Substitutions in a minibinder against 6-carboxy-5,6,7,8-tetrahydropterin synthase

The target is 6-carboxy-5,6,7,8-tetrahydropterin synthase, a bacterial enzyme.

Target sequence: MYELVIKSQFAAAHNLRNYGGECESLHGHNWLVEVFIRAEALGPGGMVLDFGILKKEAEGVLQTLDHKYLNDLPYFEKREPSSENIARYIYEALVEKLRPYHIKPYKVTAWESEGAGASYMGEER

The binder has 66 residues and meets the target with two helices.

Starting design: SLERRRRELERLIREQERKIEKLERMLRSGRYDPAAVRRKIRDAKNLLAFLEDLLREVEARIAAAQ

Backbone model:
Amino acid sequence: MYELVIKSQFAAAHNLRNYGGECESLHGHNWLVEVFIRAEALGPGGMVLDFGILKKEAEGVLQTLDHKYLNDLPYFEKREPSSENIARYIYEALVEKLRPYHIKPYKVTAWESEGAGASYMGEER
Amino acid sequence: SLERRRRELERLIREQERKIEKLERMLRSGRYDPAAVRRKIRDAKNLLAFLEDLLREVEARIAAAQ
């Protein structure tokens, strides 16, 4: 079993609303994002996946969040832009971006600060 | 509202400015790992620049609505 990890980051702002629908104040963060890939076998060049490809695809996804007020994005219209849902957004987008390479992320972690991160691992094992 | 968002952005900008000042004092003190403190300064400055850009966007929208 092999695991690849890359790190990248983006800056954005959000409000979270929510037990009673009341809007909390605006927060801004640099999110540190970790993307994890697992595989049992190596491909060409003794790699699970080229890090350059993985970084490019991940950074492309993060550009859709970077320098945004996240609440205005369609994905977050009915979902709170929490670190949990940010991690899910990135995971789901990477599933699509990595499909041509026949691999999908194992986990995405979004850290809103050094001490606070949330992960999404998909619904499958 | 746009006016509320402008005020909230101004608050966040001031908070980042104060954080940067504190971090710069920590760096000068010599009491902390300088590489870790410099990274925190860089990240805070990046977020500050984004917040300033977002404030300019909100101010332009307020002006256009008058």

The target's site combines strand residues Q9, A11 to A13 and H27 to N30 with loop residues N15, C23 to L26, D66 to Y69 and E114. Every structure and outcome here is computed, and none is measured. Each variant is made from, and compared with, the best design so far, called the reference. All substitutions are in the binder.

Does L to M at position 12, with L to V at position 54, gain or lose predicted affinity?

Result: It loses a great deal. In the reference, L12 on the first helix rests against the target's L26 and H27, while L54 on the second grazes the target's A13. The variant has no reliable pose, and neither substitution can be singled out.

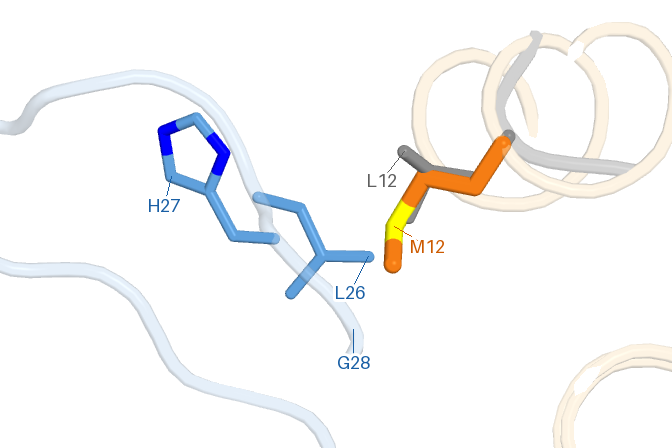
L to M at position 12 near the target's L26, H27 and G28, with the old side chain gray, the new one orange and target residues blue. Throughout, dashed lines are the polar contacts of just the one model drawn; some don't hold up in repeat predictions, and the text doesn't count them.

Is predicted binding lower or higher after E to I at position 8 and D to S at position 53?

Result: Lower. The binder's E8 lies against the target's L26, and its D53 just reaches the target's H67. Isoleucine might seem a natural partner for leucine, but this variant cannot be placed with confidence.

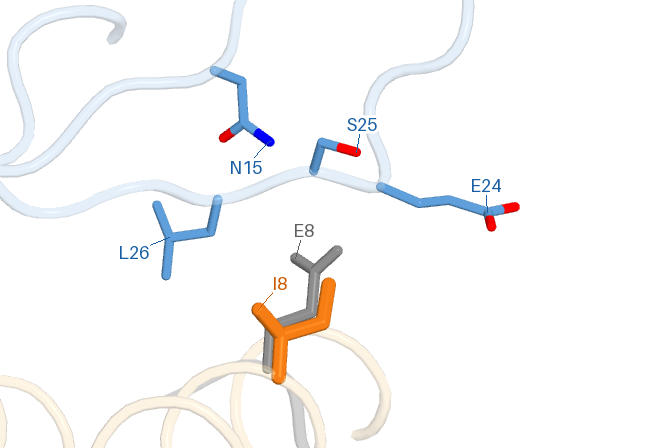
E to I at position 8, with the target's N15, E24, S25 and L26.

Is R to I at position 5 enhancing, neutral or detrimental for modelled affinity?

Result: Neutral. The binder's R5 packs against the target's Y69 and forms a salt bridge with its D72. Isoleucine keeps only the packing, which suggests the salt bridge is dispensable. The reference stays.

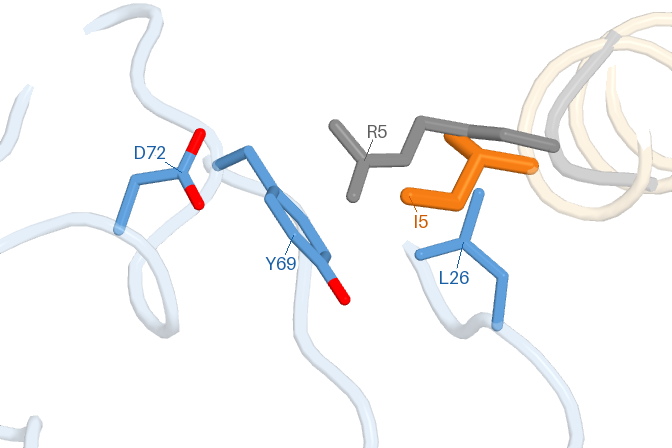
R to I at position 5, with the target's L26, Y69 and D72.

Does E to I at position 8, with R to T at position 11, help or harm predicted binding?

Result: It harms it badly, leaving no dependable pose. Both binder residues originally face the target's L26, R11 only skimming it and S25. Isoleucine at 8 has now featured in two losses, though never alone.

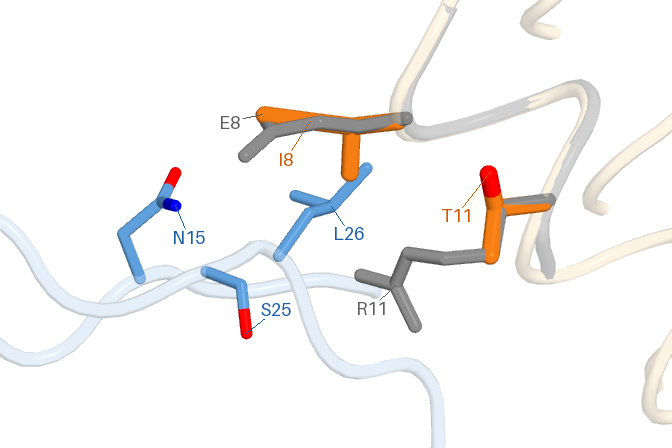
E to I at position 8 and R to T at position 11, with the target's N15, S25 and L26.

Is affinity expected to rise or fall with R to F at position 11 and L to S at position 54?

Result: It falls sharply, and the binder's placement becomes uncertain. R11 touches the target's S25 and L26 only lightly, as L54 does its A13, so the old contacts do not explain a loss this large.

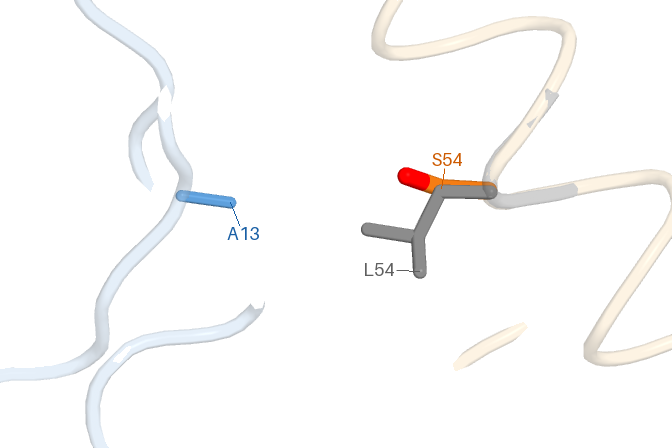
L to S at position 54, with the target's A13.

Is computed binding lower or higher after L to K at position 9 and R to K at position 11?

Result: Much lower, with no trustworthy pose. The binder's L9 packs against the target's L26. Putting a charge into that hydrophobic contact is plausibly more disruptive than exchanging two basic residues at 11, but the effects are not separated.

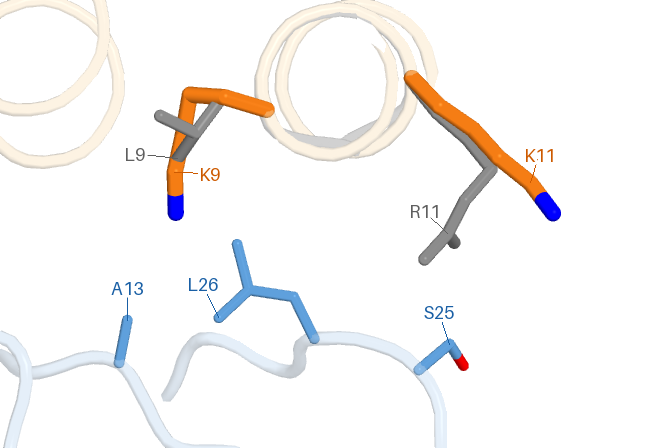
L to K at position 9 and R to K at position 11, with the target's A13, S25 and L26.

How does L to I at position 47 affect predicted affinity?

Result: It is detrimental. L47, on the binder's second helix, lies over the target's G28 and H29, whereas the variant finds no convincing pose. Isoleucine is equally large but branches nearer the backbone, so shape probably matters against this strand.

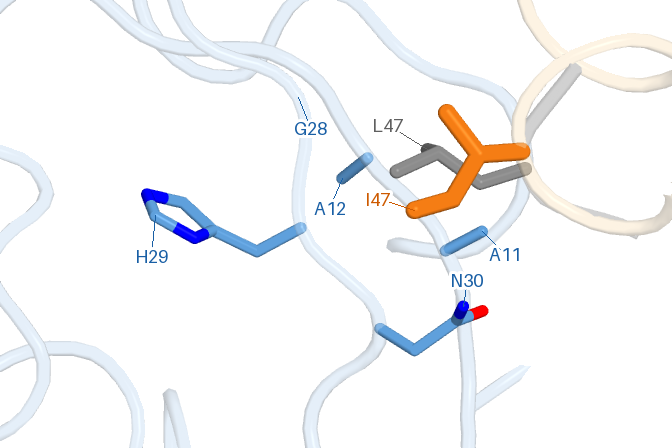
L to I at position 47, with the target's A11, A12, G28, H29 and N30.

Does L to Q at position 12 help or harm modelled binding?

Result: Neither, really. Glutamine trades packing on the target's L26 and H27 for a hydrogen bond to the L26 backbone. Elsewhere, the binder's E8 gains contact with the target's S25, and its N46 loses a hydrogen bond to the target's N30. These changes seem to balance, and the reference stays.

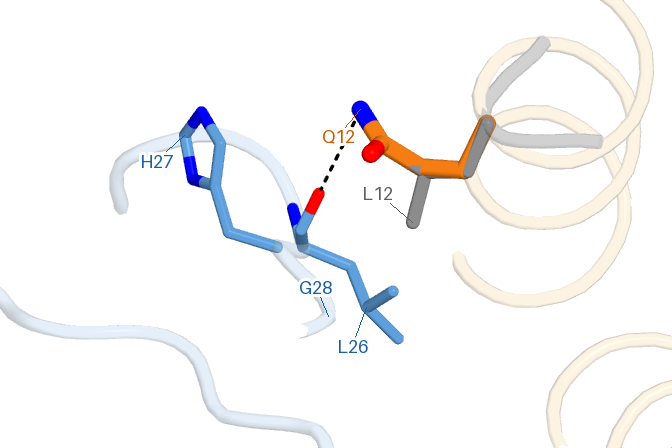
L to Q at position 12, with the target's L26, H27 and G28.

Does L to F at position 54 gain or lose predicted affinity?

Result: It gains, and this variant becomes the reference. Where leucine hardly reaches the target's A13, phenylalanine packs against both A13 and Y69. The larger ring probably fills space left open before. The binder's D43 also gains a hydrogen bond to the target's Q9.

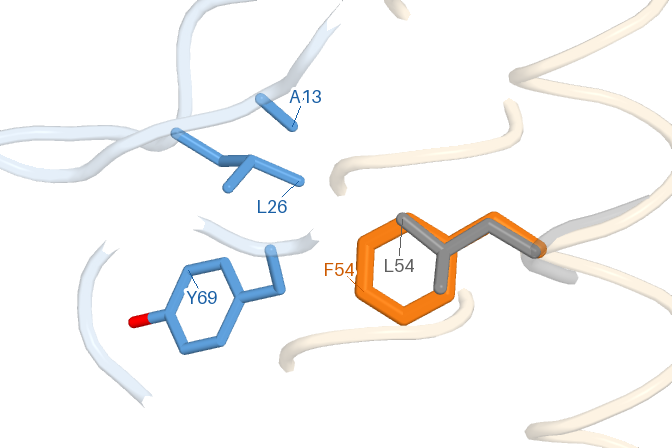
L to F at position 54, with the target's A13, L26 and Y69.

Is binding predicted to be lower or higher after R to Q at position 11 and F to T at position 50?

Result: Far lower, with no settled pose. The binder's F50 spans the target's A11 to A13, H67 and K68. Threonine is too small to cover that surface, making it the likelier cause, although R11 beside the target's S25 and L26 changes too.

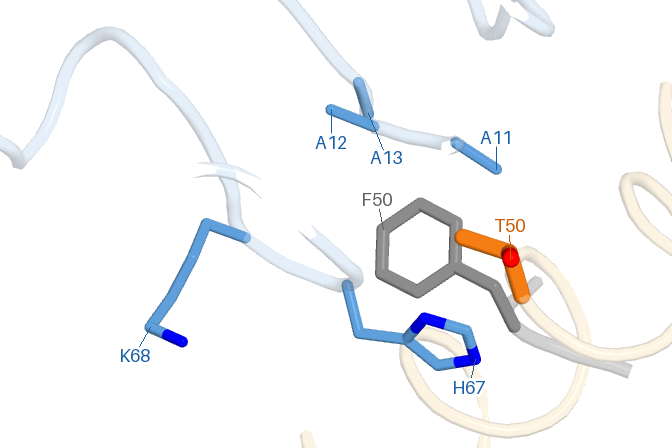
F to T at position 50, with the target's A11, A12, A13, H67 and K68.

Is L to K at position 12, with K to E at position 40, enhancing, neutral or detrimental for computed affinity?

Result: Strongly detrimental, and no reliable pose emerges. Lysine brings a charge to where leucine meets the target's L26 and H27. Glutamate replaces the binder's K40, which forms a salt bridge with the target's E114, and could repel that residue. Either may be responsible.

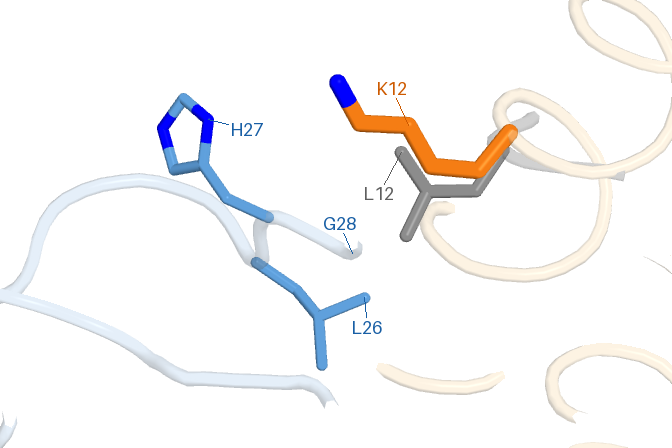
L to K at position 12, with the target's L26, H27 and G28.

Does L to V at position 12, with K to R at position 22, help or harm predicted binding?

Result: Neither, so the reference stays. Valine only brushes the target's L26, and position 22 makes no lasting contact either way. The binder's N46 shifts its hydrogen bond from the target's N30 to H67, and its L47 gains contact with the target's A11, perhaps offsetting the lost packing.

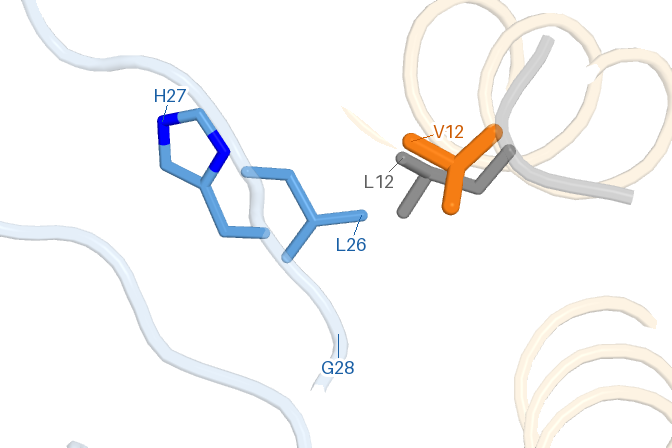
L to V at position 12, with the target's L26, H27 and G28.

Does modelled affinity rise or fall with E to M at position 8 and D to A at position 53?

Result: It falls. Methionine keeps contact with the target's L26 and adds E24, while alanine loses the faint touch on the target's H67. More contact does not ensure a better prediction. Removing two acidic groups may matter, but the contacts leave the cause unclear.

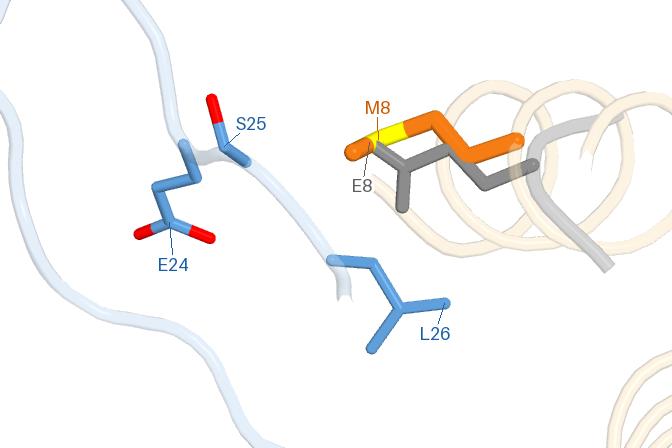
E to M at position 8, with the target's E24, S25 and L26.

Is predicted binding lower or higher after Q to T at position 16 and N to D at position 46?

Result: Higher, and both substitutions enter the reference. Position 16 has no steady target contact before or after. At 46, a hydrogen bond to the target's N30 gives way to hydrogen bonding and packing with its H67, despite the like charge of its D66 nearby. The binder's L47 gains contact with the target's A11, and its D43 packs on the target's Q9 instead of hydrogen bonding to it. Aspartate is the likelier contributor, but is not tested alone.

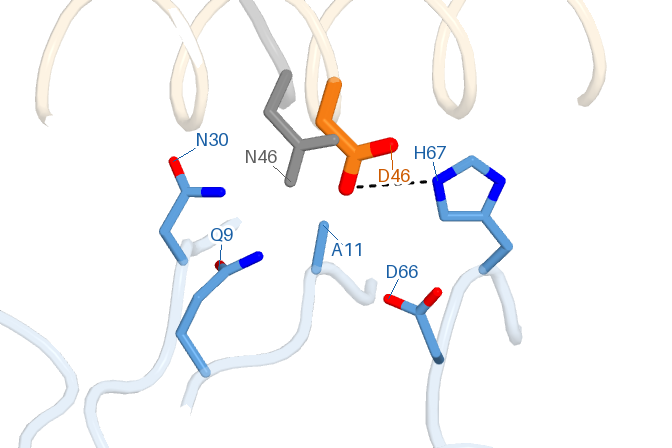
N to D at position 46, with the target's Q9, A11, N30, D66 and H67.

What effect do D to Q at position 43 and F to D at position 50 have on predicted affinity?

Result: A strongly detrimental one, with no credible pose. The binder's D43 contacts the target's Q9 and N30, and its F50 covers the target's A12, A13, H67 and K68. A small charged group probably replaces that ring poorly, though glutamine may share the blame.

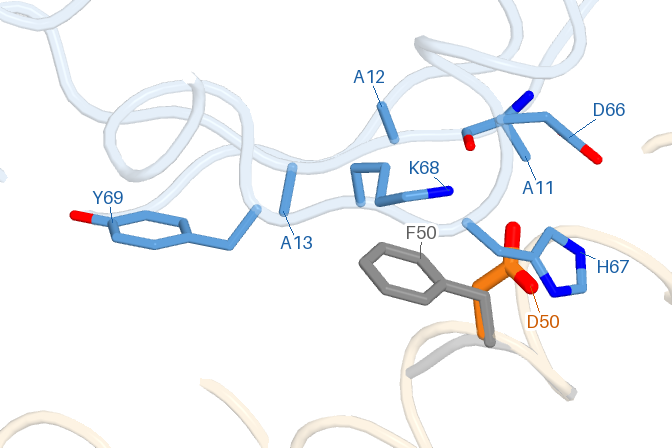
F to D at position 50, with the target's A11 to A13 and D66 to Y69.

Does R to M at position 5, with D to M at position 43, help or harm computed binding?

Result: It helps, and both are kept. M5 gives up arginine's hydrogen bonds to the target's N15 and Y69 but still packs on L26 and Y69. M43 retains the packing on the target's Q9 and N30 and the backbone hydrogen bond to N30. The binder's E8 gains contact with the target's S25. Uncharged side chains may suit these contacts, but neither substitution can take sole credit.

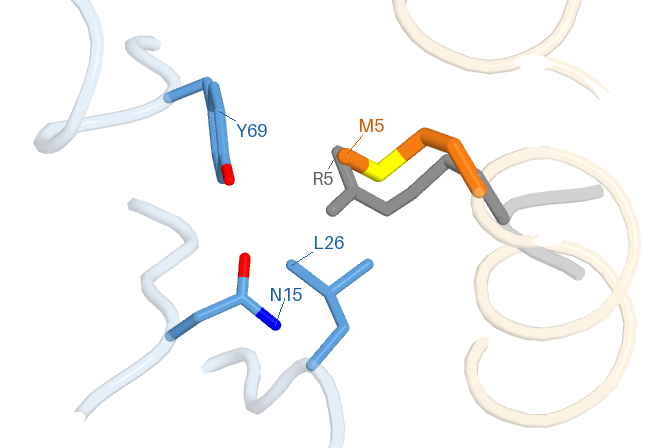
R to M at position 5, with the target's N15, L26 and Y69.

This last variant is the best overall, with a confidently modelled interface and far better predicted binding than the start. It carries M5, T16, M43, D46 and F54.

Final design: SLERMRRELERLIRETERKIEKLERMLRSGRYDPAAVRRKIRMAKDLLAFLEDFLREVEARIAAAQ

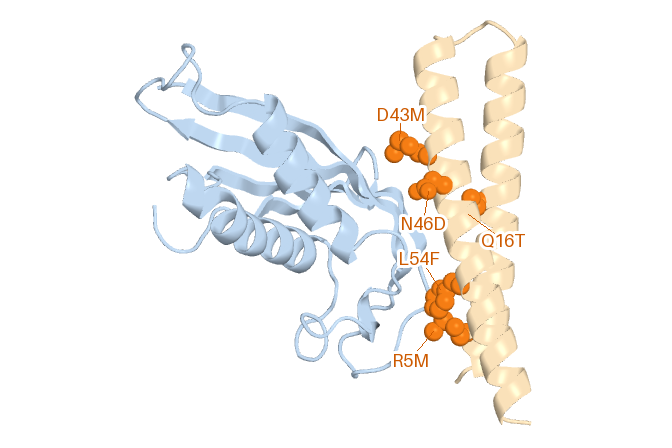
The final complex, with the target pale blue, the binder pale orange and the side chains that differ from the start as orange spheres.

What does this target want from a binder? On the second helix, the predictions favor leucine at 47 over the target's A11, G28 and H29, phenylalanine at 50 across its A12, A13, H67 and K68, and phenylalanine at 54 against its Y69. Around these, they favor K40 opposite the target's E114 and, on evidence from paired substitutions, M43 by its Q9 and N30 and D46 by its H67.

On the first helix, the favored design surrounds the target's L26 with M5, L9 and L12, while E8 and R11 hydrogen bond to the L26 backbone. Position 5 can do without its charge, and position 12 tolerates glutamine or valine.

The predictions argue directly against isoleucine at 47. Less certainly, since these changes come in pairs, they disfavor small side chains at 50 and 54, lysine at 9 or 12, glutamate at 40, hydrophobic residues at 8, and replacing R11 or D53.